Shaping a minibinder against a Tepidiphilus chemotaxis protein

The surface this binder covers is a largely hydrophobic patch of strands and loops, with prolines and a few charged side chains along its edges. It belongs to a chemotaxis signal transduction protein from Tepidiphilus. All structures and binding effects here are computed, and would need confirming by experiment.

The target sequence is: MARRTSLREFQERLAERLAQASAARTEHWLVLPAAGHRLLLPLTDASAIANEFTLAPVPRAPACYRGLANVRGNLIGVVDLCWLENHTPTQRSKRAQLLVLATRLIENTALLLPEAVGLRPLESFTPMEHPLSRPWHVRAYRAPDDDRPCILIDASRLITDPLFYGIDSGSSLLGSS

The helical, 69-residue starting binder is: MITDEELLEAVLEYEKRFGKKNAEKALEALFKKLSREELNEFVEYIQELFPDARPSSILYFLLKYNASQ

Co-folded model of the target and the binder:
């Protein structure tokens, strides 16, 4: 169970583990709160977490792009994961975080999360049946202490999906290119 | 004020990732959506918020976010 009262300490330790994850086995999943449910991502698919940031909107960018942020001196493009999941913009609070994706997947890109990420061992999850509604959803799991589904996502599918770039069948301004 | 060299640098960075044809399309799409003056205004705005941001990096993200056909 993630502890909110020790968020700063958790975030510092998570950042240390992420910095060391380049050689790490995929023994843990990140738990991403998004869109009223939880998503799971292998620890090695993230390179950093930022909990303090300013978003600068990009003119005429698709709704999924929340803007640009500076993370440790690097300009980072920020994509709204909740928007991708169900077209509900992430409500910014002081608990919002950026999850910077691993550079082997995509450069200078982060996911906007409404709340702090969790970290859990893979063996704490058991498969469950639950509808998968997005091309990047792989499989649903249940955590031992929560009946809500956790959906494993494939980052490669996510970052190559047209929706990640604001391209969908309903976008008449951009077409289906 | 953005320079042609800074814009070229951004286009070349895009080309490294997405190829020459896509870079040409992205640049064309960008200028159909935003004038040179609008690009200058955006770069200045980002630099007020993030003083260390290089114009070429900012322009690269505009190519990424606005590239579509």

Each step mutates the best design so far, called the parent, and is compared with it. Mutations are always in the binder.

Phe50→Gly comes out negative for computed binding. In the parent, this loop residue lies against the target's Thr54, Ala56, Leu68, Ala69, Asn70 and Leu75. With glycine, the binder cannot be placed reliably, probably because nothing fills the space the ring leaves.

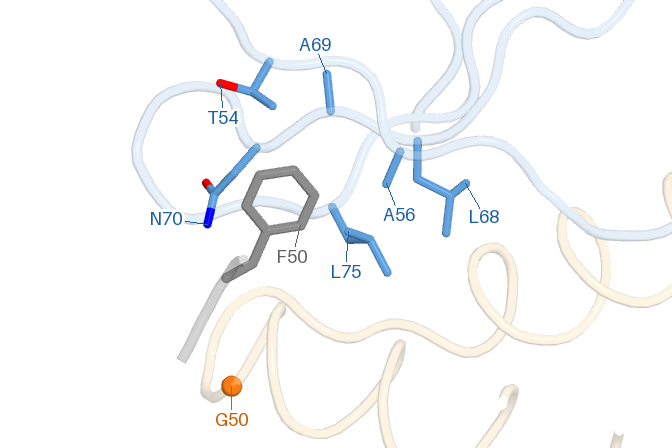
Phe50→Gly laid onto the parent's pose near target Thr54, Ala56, Leu68 and Leu75, with the old side chain gray, the new one orange and target residues blue. These views use one predicted model apiece and draw its polar contacts as dashes; a bond that most other predictions lack is treated as absent in the text.

The Ile58→Val variant is predicted to engage the target about as strongly as the parent. Either side chain, on helix 4, only grazes target Leu75, so one methyl group seems to matter little. Binder Tyr65 loses a hydrogen bond to the backbone of target Val78 at no evident cost. The parent stays.

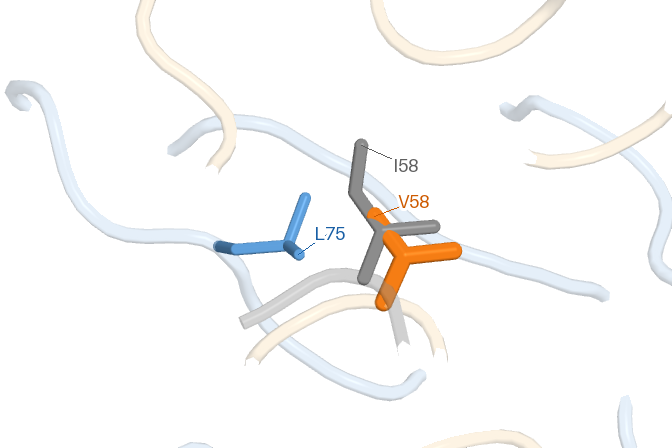
Ile58→Val beside target Leu75.

With Asn66→Glu, modelled binding suffers. The asparagine, on helix 4, just brushes target Pro59 and Arg60. A glutamate might seem a natural partner for that arginine, but the variant has no dependable docked position, and such light original contacts do not explain why.

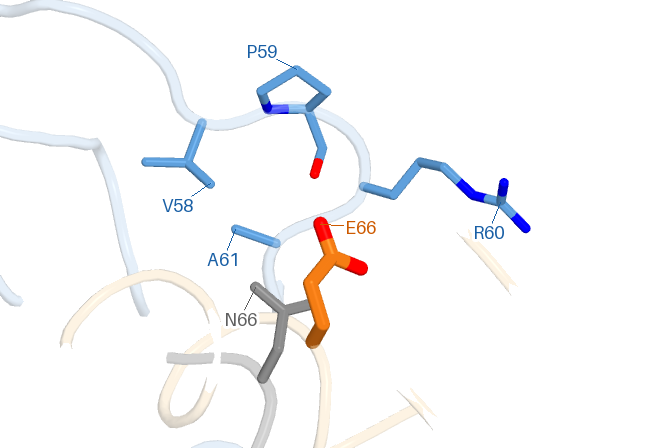
Asn66→Glu near target Val58, Pro59, Arg60 and Ala61.

Next is Leu34→Phe, which helps predicted binding. Both residues rest against target Pro59 and Arg60 from a binder loop, but a flat ring plausibly covers the proline and the arginine's stem better. Binder Phe61 loses touch with target Asn108, and binder Leu62 with Pro59. Even so, this becomes the parent.

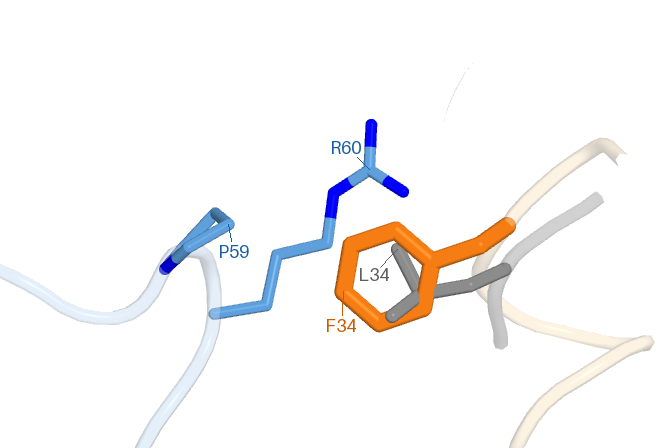
Leu34→Phe against target Pro59 and Arg60.

For Phe50→Leu, the model has the binder associating less readily than the parent. Leucine still meets target Ala56, Leu68 and Ala69, but gives up Thr54, Asn70 and Leu75. Taken with the glycine result, this suggests that the site needs the breadth of a ring as well as a greasy side chain.

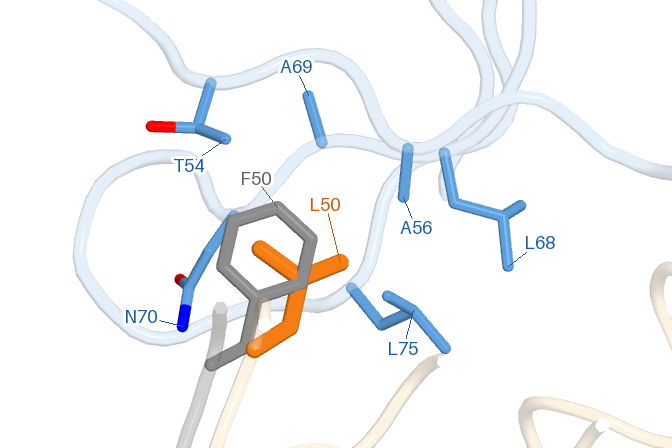
Phe50→Leu among target Thr54, Ala56, Leu68, Ala69, Asn70 and Leu75.

With Phe34→Asp, the binder is expected to hold the target less avidly. Aspartate forms a salt bridge with target Arg60, but the ring's cover over Pro59 and Arg60 goes, as does binder Glu38's own bridge to that arginine. The mutation seems to trade one ion pair for another while giving up nonpolar contact.

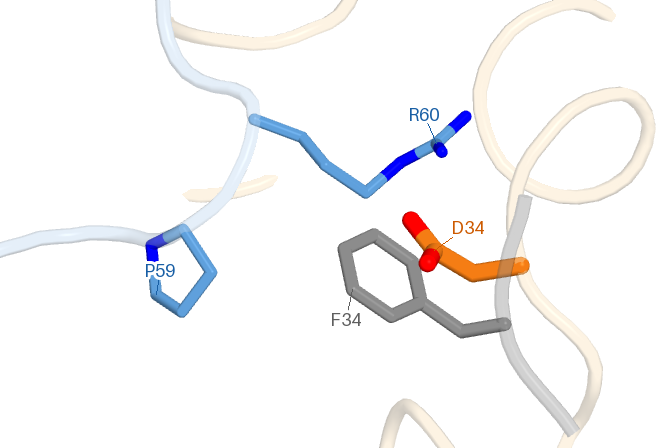
Phe34→Asp beside target Pro59 and Arg60.

Lys32→Arg is essentially flat for computed binding. This helix 2 position keeps its positive charge and has no lasting contact with the target in either form. Binder Phe61 regains target Asn108, but the parent is unchanged.

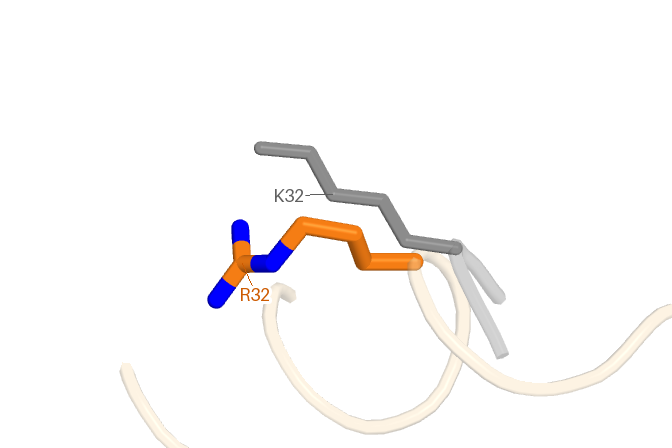
Lys32→Arg, with no target residue close enough to draw.

The Lys64→Glu variant is predicted to engage the target more strongly. The lysine, on helix 4, only skims target Glu107 and Thr109, whereas the glutamate settles against target Tyr165. Binder Arg17 also shifts, leaving a salt bridge with Glu107 to lie against Ile106 and hydrogen-bond to Tyr165. The gain may come from this rearrangement around the tyrosine, and Glu64 is carried forward.

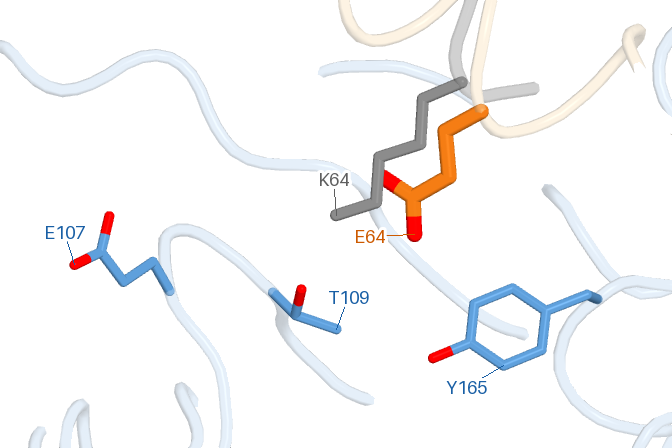
Lys64→Glu with target Glu107, Thr109 and Tyr165.

As for Asn66→Gln, modelled binding weakens. The asparagine lightly touches the target from Val58 to Ala61, and the longer glutamine keeps no consistent contact. Binder Ser68 gains contact with target Tyr165, including a hydrogen bond to its backbone, yet that does not compensate. Length may matter at position 66, since an uncharged replacement also loses ground.

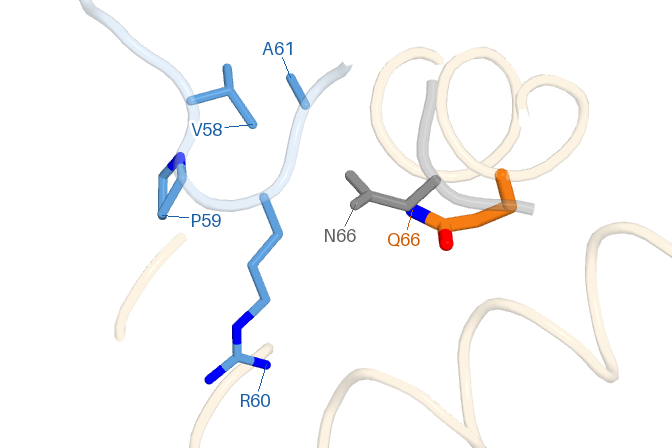
Asn66→Gln near target Val58, Pro59, Arg60 and Ala61.

Now take Tyr65→Met, which helps predicted binding. In the parent, this helix 4 tyrosine leans on the target's Tyr65, Val79 and Tyr165. Methionine keeps target Tyr65 and reaches Val58 and Ala61 instead, so a slim, flexible chain may fit this nonpolar spot better. Binder Glu64 also picks up target Tyr65, while the bridge from binder Glu38 to Arg60 drops out. The variant becomes the parent.

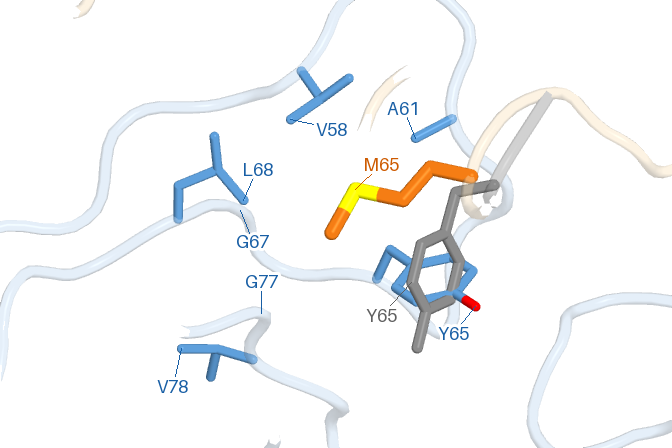
Tyr65→Met among target Val58, Ala61, Tyr65 and Leu68.

Carrying Ala29→Thr/Glu64→Leu/Ser68→Gly, the binder associates more readily in the model. Position 29, on helix 2, has no regular target contact before or after. Leu64 stays against target Tyr165, a reasonable partner for a nonpolar chain, but loses the glutamate's contact and hydrogen bond with target Tyr65. In the binder's tail, Ser68 rests on target Ile167, whereas glycine only skims Gly166 and Ile167. The Glu38 salt bridge returns. All three mutations are kept, though none can be credited alone.

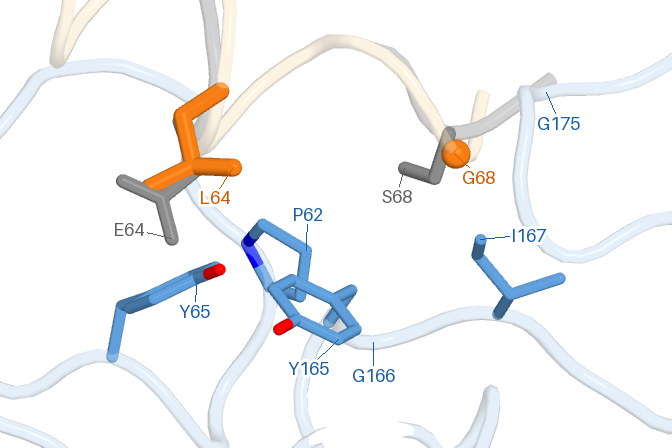
Glu64→Leu and Ser68→Gly near target Tyr65, Tyr165, Gly166 and Ile167.

With Met65→Tyr, the binder is expected to hold the target far less avidly. The restored tyrosine meets target Ala61 and Tyr65 but misses Val58. The losses spread: binder Phe42 parts from target Leu68, Phe50 from Thr54 and Ile58 from Leu75. The rigid ring may prop the binder out of position, which fits the earlier preference for methionine.

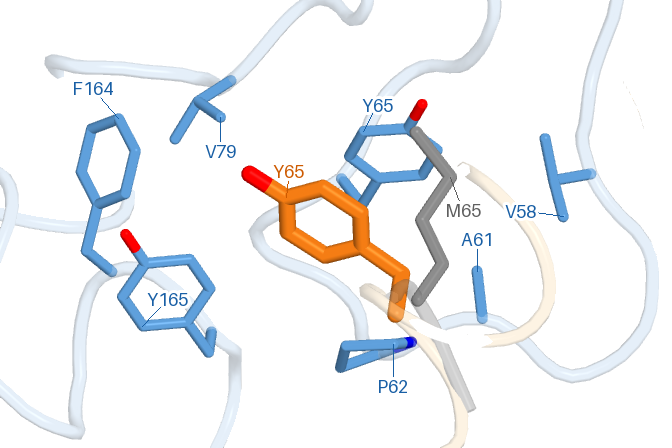
Met65→Tyr among target Val58, Ala61, Tyr65 and Tyr165.

Tyr45→Glu leaves computed binding about level. In this parent, the helix 3 tyrosine only brushes target Ala56 and Pro57, so there is probably little to lose when glutamate lets go of them. Binder Leu49 gains target Ala56 as Phe42 loses Leu68. The parent stands.

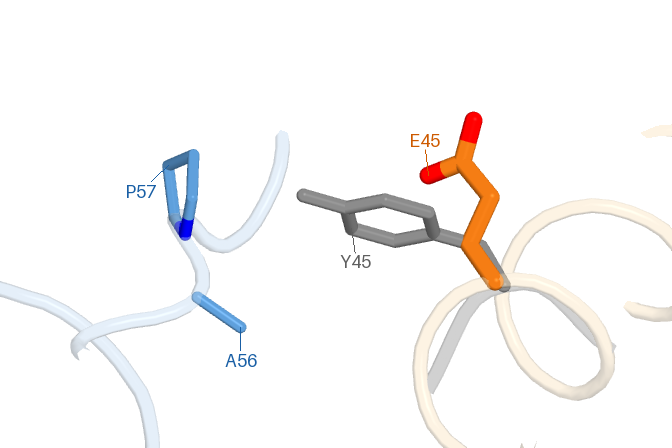
Tyr45→Glu near target Ala56 and Pro57.

The Lys33→Glu/Phe61→Asp/Ala67→Val variant is predicted to engage the target far less strongly. In the parent, Lys33 on helix 2 makes a backbone hydrogen bond to target Arg60, and Ala67 in the tail has no stable contact. Phe61, on helix 4, spreads across target Leu68, Leu75, Ile76, Gly77 and Asn108. The variant finds no trustworthy binding position. Putting a charge on that hydrophobic surface is the likeliest cause, but this step cannot separate the three mutations.

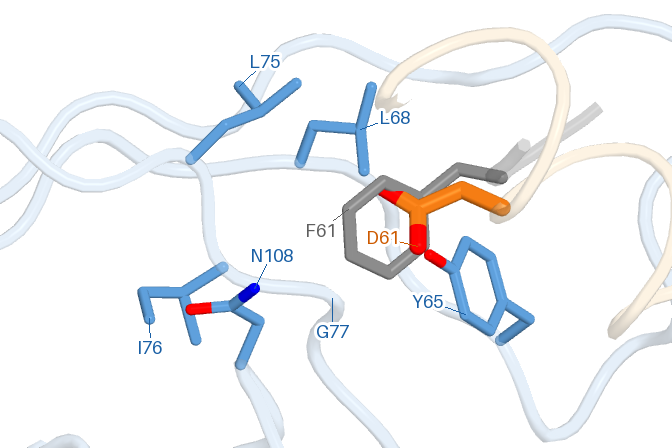
Phe61→Asp facing target Leu68, Leu75, Ile76, Gly77 and Asn108.

In the case of Asn66→Leu, modelled binding declines. Leucine sits against target Val58, Arg60 and Ala61, where asparagine only grazes Pro59 and Arg60. Binder Leu49 gains target Ala56, and Phe42 loses Leu68. Charged, polar and nonpolar replacements have now all fared worse, so the compact asparagine may simply fit best, though the contacts do not settle why.

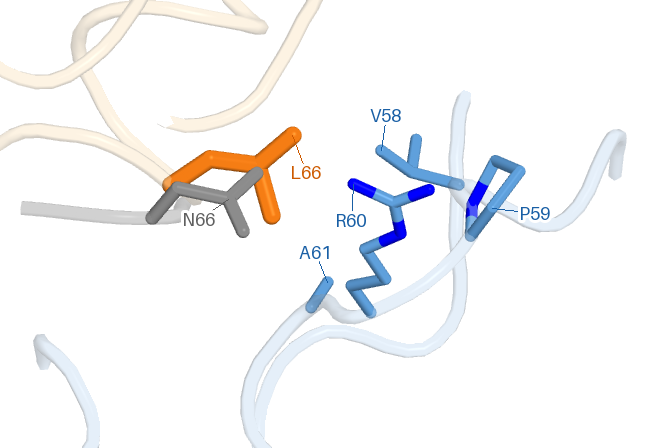
Asn66→Leu against target Val58, Pro59, Arg60 and Ala61.

Consider Arg17→Lys, which makes no real difference to predicted binding. The arginine, on helix 1, lies along target Ile106 and hydrogen-bonds to Tyr165 and the backbone of Ile159. Lysine retains only a faint touch on Ile106. Those hydrogen bonds may be worth less than they look, and the parent keeps its arginine.

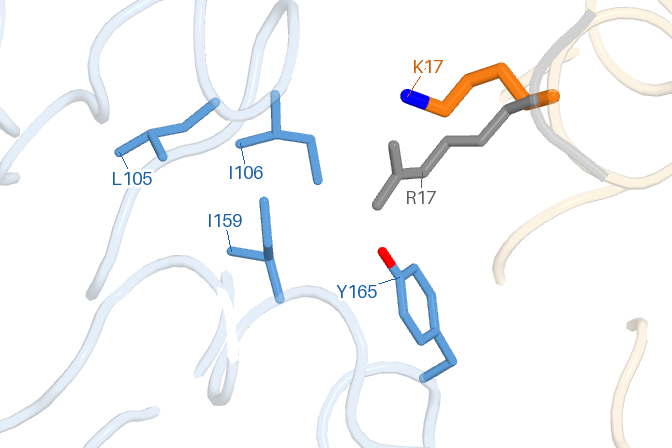
Arg17→Lys near target Leu105, Ile106, Ile159 and Tyr165.

The best design overall carries Ala29→Thr/Leu34→Phe/Lys64→Leu/Tyr65→Met/Ser68→Gly. It is predicted to bind far better than the starting binder, with a confidently modelled interface.

Its sequence is: MITDEELLEAVLEYEKRFGKKNAEKALETLFKKFSREELNEFVEYIQELFPDARPSSILYFLLLMNAGQ

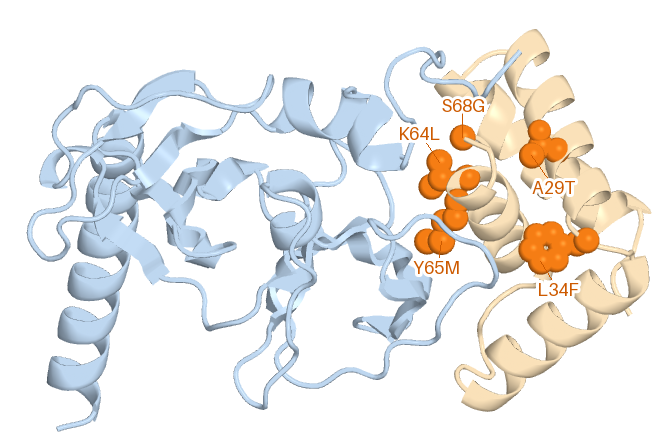
The whole final complex, with the target pale blue, the binder pale orange and side chains that differ from the start shown as orange spheres.

For this target, the predictions favor broad nonpolar coverage. Binder position 50 does best with an aromatic ring spanning target Ala56, Leu68 and Leu75, and position 34 with another over Pro59 and Arg60. Position 65 prefers flexible methionine against target Val58, Ala61 and Tyr65. Binder Phe42 and Phe61 also cover the patch around target Leu68, although neither is tested alone. At target Tyr165, binder Phe18 and Leu64 supply nonpolar contact, and position 64 does better with glutamate than with lysine, with leucine arriving only as part of a group.

The predictions argue against shrinking Phe50, trading Phe34 for an acid, returning tyrosine to position 65, or replacing Asn66 with glutamate, glutamine or leucine. A charge at position 61 is probably best avoided too. Positions 17, 32, 45 and 58 tolerate the substitutions tried, and a new salt bridge or hydrogen bond is, by itself, a poor guide to predicted binding here.